Mutating a minibinder against an AMIN-like domain

The target was an AMIN-like domain-containing protein from an Acidimicrobiia bacterium. Its binding site consisted mostly of loops, with some strand, and mixed aromatic, polar and charged side chains.

Target sequence: MRGPVVAVVLAMTMATAACSGSSSKATKASTTTVAIATTSTSALSSTTTAGSTSPVSAAPTQPTAHLVAVRAARQGTSDRVVFEFSDRVPGYKIAYTSERLSDTAGRQVTVTGSATLLVRMESAGGFNLDTGKPTYTGPKQVQPTGTQAVQQLAQVDDFEGVLRWAIGVRGQVGFKVSTLTSPARLAIDVGS

The starting design was a helical minibinder of 64 residues: SSFERLRKRSKEVGFPSLYQLFYQYSDILTEEDVDKILDYVEENPKLSDKEVLDYFIEILDEIQ

Backbone model:
Amino acid sequence: MRGPVVAVVLAMTMATAACSGSSSKATKASTTTVAIATTSTSALSSTTTAGSTSPVSAAPTQPTAHLVAVRAARQGTSDRVVFEFSDRVPGYKIAYTSERLSDTAGRQVTVTGSATLLVRMESAGGFNLDTGKPTYTGPKQVQPTGTQAVQQLAQVDDFEGVLRWAIGVRGQVGFKVSTLTSPARLAIDVGS
Amino acid sequence: SSFERLRKRSKEVGFPSLYQLFYQYSDILTEEDVDKILDYVEENPKLSDKEVLDYFIEILDEIQ
Repeated sequence: MRGPVVAVVLAMTMATAACSGSSSKATKASTTTVAIATTSTSALSSTTTAGSTSPVSAAPTQPTAHLVAVRAARQGTSDRVVFEFSDRVPGYKIAYTSERLSDTAGRQVTVTGSATLLVRMESAGGFNLDTGKPTYTGPKQVQPTGTQAVQQLAQVDDFEGVLRWAIGVRGQVGFKVSTLTSPARLAIDVGS
Repeated sequence: SSFERLRKRSKEVGFPSLYQLFYQYSDILTEEDVDKILDYVEENPKLSDKEVLDYFIEILDEIQ
């Protein structure tokens, strides 16, 4: 099994383990001025929403996880995108991208939104390769209702154990990733 | 049934995962398109997977 999928895996350059953020500087200074006495409105930071815009990842697991449902809805103060699996949550890389998204056949995939959050799930798919049957038979594009930041979900491709979905967002908004059980779910909370 | 048939044919022509693409684009591809692609691959056993994918893309573009 060859093809562009393998090459894409090697491009894991988004792994910013180096998150070098020379953090020593900004974090220390943040407390200084704060107009602490003044009731500043500072509720718009990631501390009041789902998280950060930095990439989040988890290593691939075995055996291959099988997607069964995709959905998105408003949940409290954020929008929750859920990928549900029949067995386990796969490994993943989740990051905002400005790159043109192409599926396995080179066709462009677009999704509504000024920012795109790419969800790459590895050792995952909507097919059971042992039985040869699809496990995900839902829509390849999802138009959520009632969400504020999330505008559309679209499958990019599902080929040879790599499953990619795009989340169209109204801007580069912070997000937080969780894994849930019973059933197995990869949840992405996109703040508003 | 037809999905199992396509999986079997994909193995027979030397590209076992090809059926996944047929399913992924089933809203665009007709059975005639799929058979055309499978026949082409069977008739040209020296093609690499990349060359098969290039042909697949060509067929998709012809459908518009």

All structures and binding effects described here were inferred by computation, and none was observed in an experiment.

The binder's second helix lay against target residues Phe127, Phe159 and Glu160 and reached the loop carrying Asp103 to Arg107. Its first helix met the target loop from Leu129 to Pro134. Each mutant was built on the working design, the best so far, and compared with it.

Mutant 1. Y19F + L53Y removed a hydroxyl from the binder's Tyr19, which only grazed target Phe127 and Leu129, and enlarged Leu53, which had no consistent target contact. The pair was expected to hurt, and the mutant could not be placed reliably on the target. Such faint starting contacts did not explain the result.

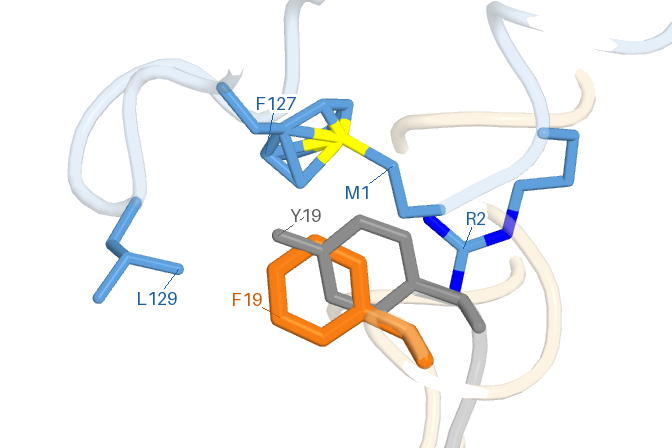
Y19F is shown with target Met1, Arg2, Phe127 and Leu129, with the old side chain gray, the new one orange and the target's residues blue. The close-ups each come from a single predicted structure, whose polar contacts are dashed; the text goes by what most predictions agree on, which may be fewer bonds.

Mutant 2. L21W put a large ring in place of a binder leucine that rested on target Thr104 and Phe159. This was expected to hurt. No dependable bound arrangement emerged, perhaps because tryptophan was too bulky for a space that leucine fitted.

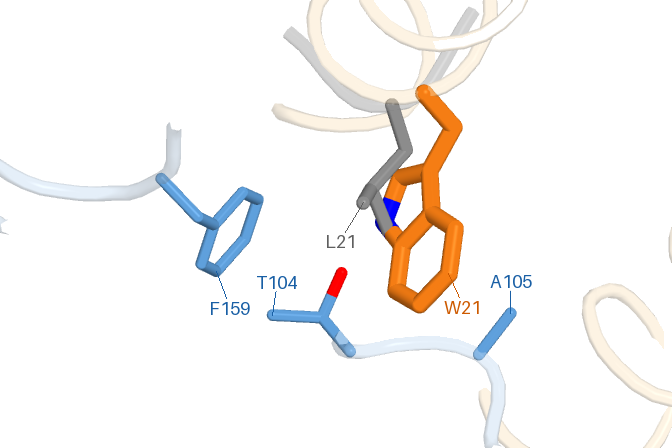
L21W is shown near target Thr104, Ala105 and Phe159.

Mutant 3. F3V + L21E shrank the binder's Phe3, which lay against target Phe127 and Gly132 to Pro134, and put a charge at that same leucine. Together they were expected to hurt, and the binding mode became uncertain. Glutamate may have been ill suited to Phe159 and its acidic neighbours, although its effect was not isolated.

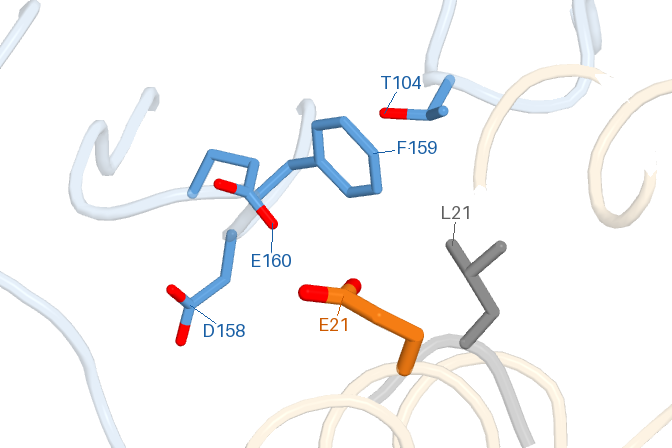
L21E is shown near target Thr104, Asp158, Phe159 and Glu160.

Mutant 4. Y23M + L60E replaced the binder's Tyr23, nestled against target Phe127 and Pro134, and Leu60, which brushed target Ala105 and Arg107. This combination was expected to hurt badly, and it yielded no trustworthy complex. Flat rings pack well on phenylalanine and proline, so losing one was a plausible cause, though the new charge may also have mattered.

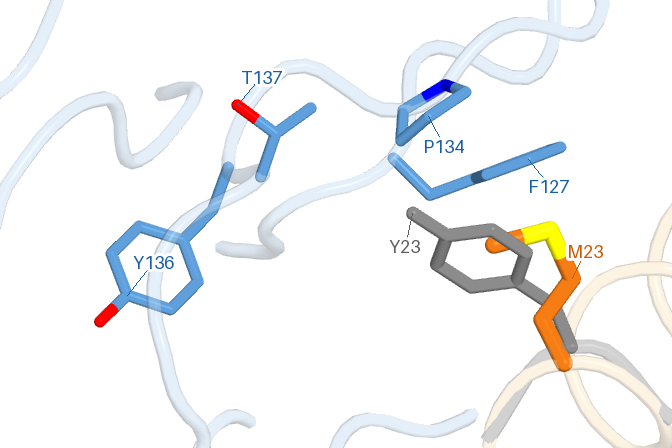
Y23M is shown near target Phe127, Pro134, Tyr136 and Thr137.

Mutant 5. R7Y exchanged an arginine in the binder's first helix that hydrogen-bonded to the backbone of target Leu129 and leaned on Gly132. The mutation was expected to help, and it entered the working design. Tyr7 bonded to the backbone of Leu129, Asp130 and Gly132 and lay against Thr131 and Gly132. A rigid ring probably suited this loop, where glycine leaves the backbone accessible.

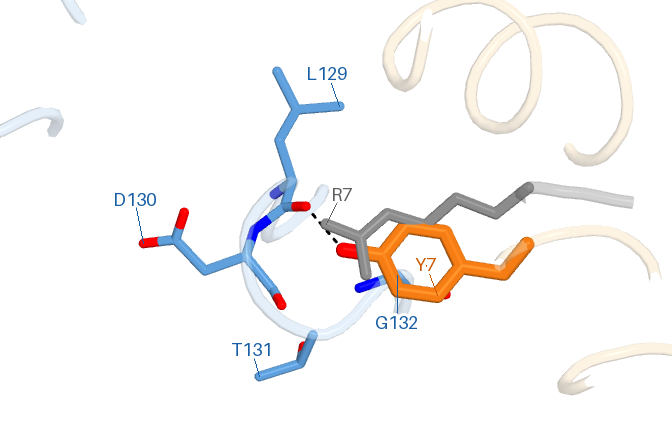
R7Y is shown beside target Leu129, Asp130, Thr131 and Gly132.

Mutant 6. S17H enlarged a binder serine that touched target Leu129, Phe159 and Glu160 and hydrogen-bonded to the glutamate. The swap was expected to hurt. Histidine kept those neighbours but not the hydrogen bond, and the binder's Gln20 lost its bond to the Glu160 backbone. Losing these polar links was the likely cost.

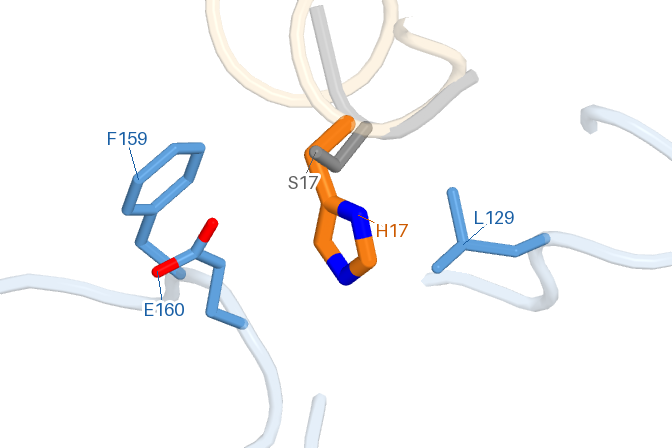
S17H is shown beside target Leu129, Phe159 and Glu160.

Mutant 7. S17K + Y19L changed that serine again, along with the binder's Tyr19, which by now rested on target Phe127 and Gly132. The pair was expected to make little difference and was not kept. The binder shifted, Lys17 formed a salt bridge with Glu160, and Leu19 took over the tyrosine's contacts. Gln20 again lost its bond to the Glu160 backbone, but the salt bridge may have compensated.

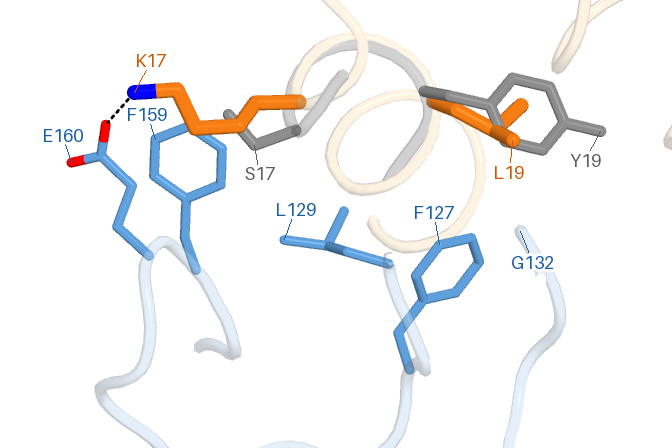
S17K and Y19L are shown with target Phe127, Leu129, Gly132, Phe159 and Glu160.

Mutant 8. P16G + Q20Y altered the binder's Pro16, which skimmed target Leu129, and Gln20, which lay on target Phe127 and hydrogen-bonded to the Asp158 side chain and the backbone of Asp158 and Glu160. A large penalty followed: the pair was expected to hurt severely, with no credible placement of the binder. Tyrosine probably could not reproduce the bonds of a glutamine amide, and glycine may have loosened the helix.

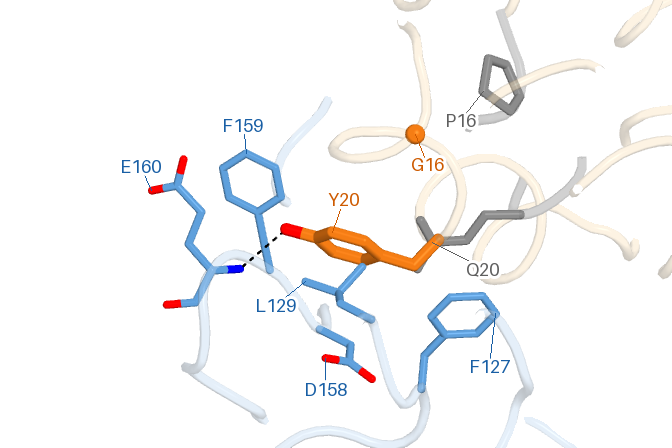
Q20Y and P16G are shown with target Phe127, Leu129, Asp158, Phe159 and Glu160.

Mutant 9. Y19L + Y25L removed two binder tyrosines, the first lying on target Phe127 and Gly132, the second touching Ala105 and hydrogen-bonding to Asp103. These were expected to hurt greatly, and the binder found no convincing position. Since Y19L had been tolerated in mutant 7, suspicion fell on position 25, where leucine could not bond to the aspartate.

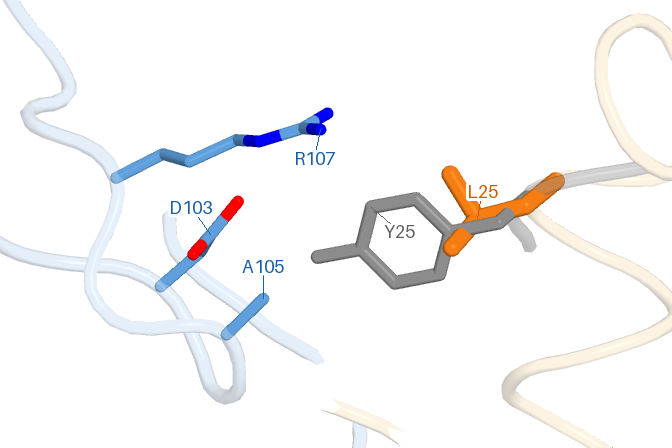
Y25L, laid onto the working design's pose, is shown near target Asp103, Ala105 and Arg107.

Mutant 10. Y25P + Q64Y again replaced the tyrosine bonded to target Asp103, together with the binder's terminal Gln64, which hydrogen-bonded to target Arg107. This mutant was expected to hurt. The binder moved, leaving Pro25 in slight contact with target Lys140, Gln155 and Val156, while Tyr64 lay on Ala105 and Arg107. The lost Asp103 bond and a helix-distorting proline were both possible causes.

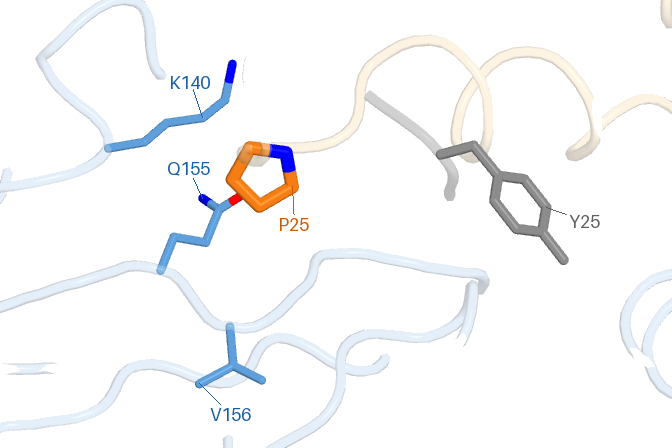
Y25P is shown near target Lys140, Gln155 and Val156, with the old binder laid onto the new pose.

Mutant 11. F3Y + Q64K changed the binder's Phe3, which no longer held a stable target contact, and the glutamine bonded to target Arg107. They were expected neither to help nor to hurt, and the working design stood. Tyr3 bonded to the backbone of target Thr131 and touched Gly132 and Lys133, while Lys64 made no lasting contact. The gain and the loss may have cancelled.

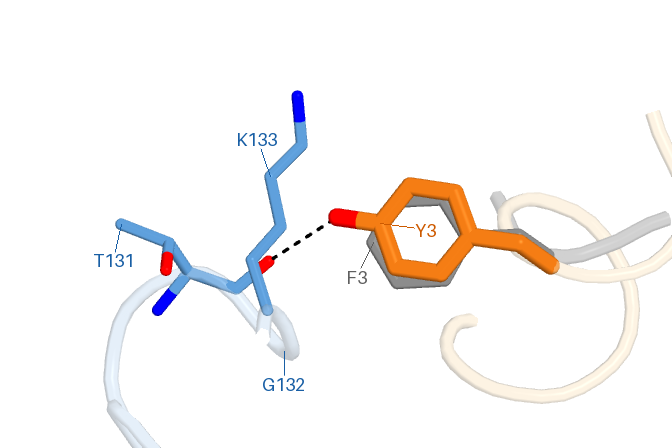
F3Y is shown beside target Thr131, Gly132 and Lys133.

Mutant 12. F3Q + D49K replaced that unengaged phenylalanine and the binder's Asp49, in the fourth helix, whose negative charge sat close to target Glu160. The two were expected to help, and both were carried forward. Gln3 remained unengaged and Gln20 lost its bond to the Glu160 backbone, but Lys49 formed a salt bridge with Glu160. Turning repulsion into attraction was the likeliest explanation, although neither mutation was tried alone.

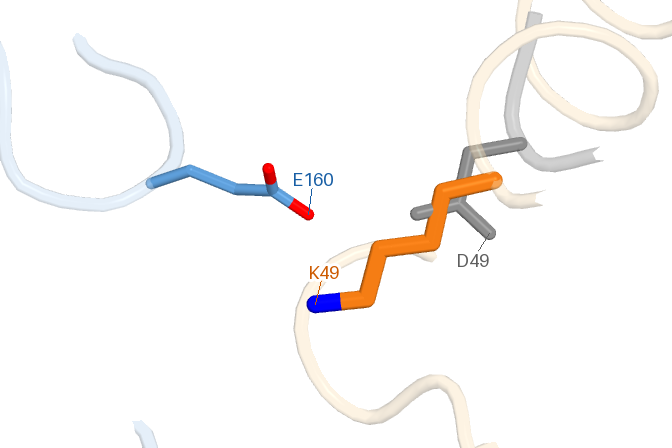
D49K is shown beside target Glu160.

Mutant 13. Y19A + T30S trimmed the binder's Tyr19, on target Phe127 and Gly132, and Thr30, a loop residue with no regular target contact. This pair was expected to help and joined the working design. Ala19 still touched Phe127, and Ser30 remained uninvolved. Among several rearrangements, the binder's Tyr7 settled on Leu129 while losing its Gly132 bond, and Gln20 regained Phe159 and the Glu160 backbone. A smaller residue at 19 may have let its neighbours seat better, but the credit could not be divided.

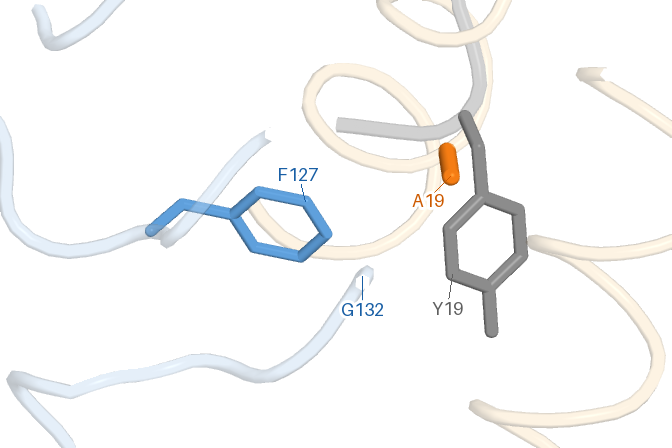
Y19A is shown near target Phe127 and Gly132.

Mutant 14. E4D + I28V shortened the binder's Glu4, which had no persistent target contact, and Ile28, which just reached target Arg107. The expected effect was negligible, so neither was retained. Asp4 formed a salt bridge with target Lys133, and Val28 still only grazed Arg107. The bridge may have been too exposed to water to add much.

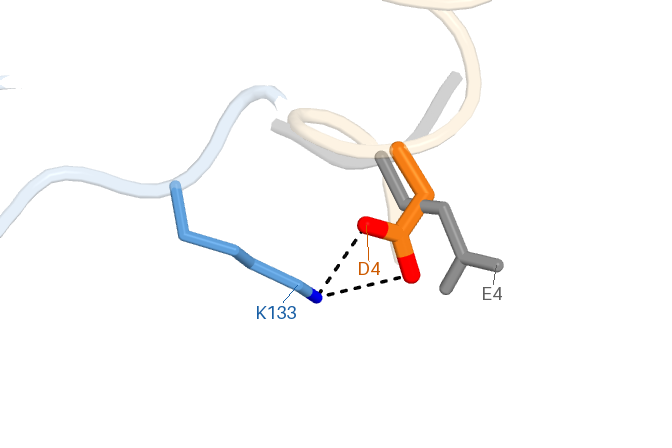
E4D is shown beside target Lys133.

Mutant 15. K49Y removed the binder lysine that lay against target Glu160 and paired with its charge. On its own, this was expected to hurt. Tyr49 touched Phe159 and hydrogen-bonded to Glu160, while the binder's Ser17 lost its bond to that glutamate. Added packing apparently could not replace the positive charge and the serine's bond.

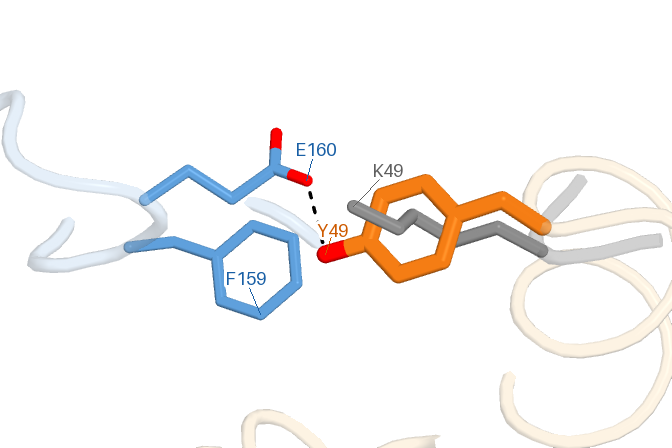
K49Y is shown beside target Phe159 and Glu160.

Mutant 16. Y7F + Y23F removed the hydroxyls of the binder's Tyr7, bonded to the backbone of target Leu129 and Asp130, and Tyr23, bonded to the backbone of target Tyr136. Binding was expected to stay about the same, and the tyrosines were kept. The hydrogen bonds disappeared, but Phe7 still lay along Leu129 to Gly132, and Phe23 on Phe127 and Pro134. This suggested that the rings mattered more than their hydroxyls.

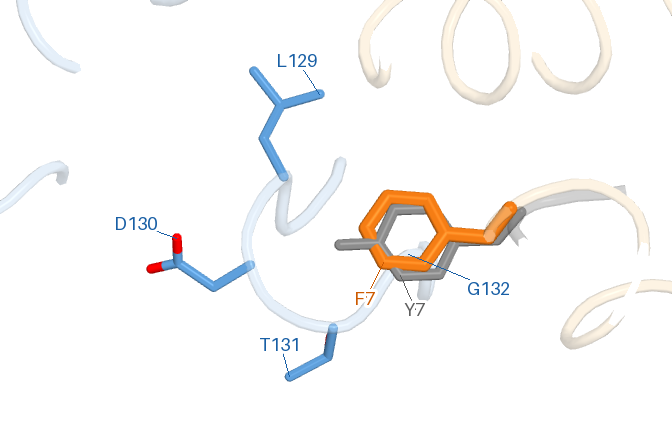
Y7F is shown beside target Leu129, Asp130, Thr131 and Gly132.

The best design overall was mutant 13, which carried F3Q + R7Y + Y19A + T30S + D49K. Its interface was modelled with confidence, and it was predicted to bind far better than the starting design.

Final sequence: SSQERLYKRSKEVGFPSLAQLFYQYSDILSEEDVDKILDYVEENPKLSKKEVLDYFIEILDEIQ

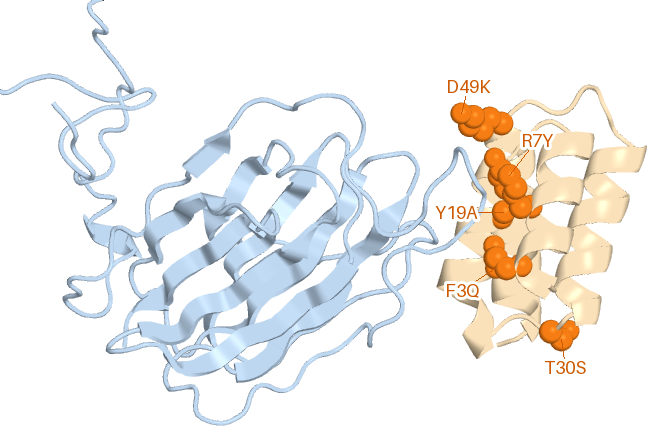
The final complex is shown with the target pale blue, the binder pale orange and the side chains that differ from the start as orange spheres.

For this target, the predictions favored aromatic rings at binder position 7, along the target's Leu129 to Gly132 loop, and at 23, against Phe127 and Pro134, with tyrosine or phenylalanine serving about equally. Around target Asp158 and Glu160, they favored glutamine at 20, a positive charge at 49, and a residue at 17 able to bond to the glutamate, such as serine. Leucine suited position 21, between target Thr104 and Phe159, and tyrosine suited 25, bonded to Asp103. Alanine sufficed at 19, while Gln24 and Ile57 added contacts that were never varied.

The predictions argued against tryptophan at 21, histidine at 17 and tyrosine at 49. Less directly, since these came in pairs, they disfavored an acid at 21 or 49, loss of the ring at 23, and replacement of Gln20 or Tyr25. Extra contacts from positions 3 and 4, at the edge of the site, brought no predicted net gain.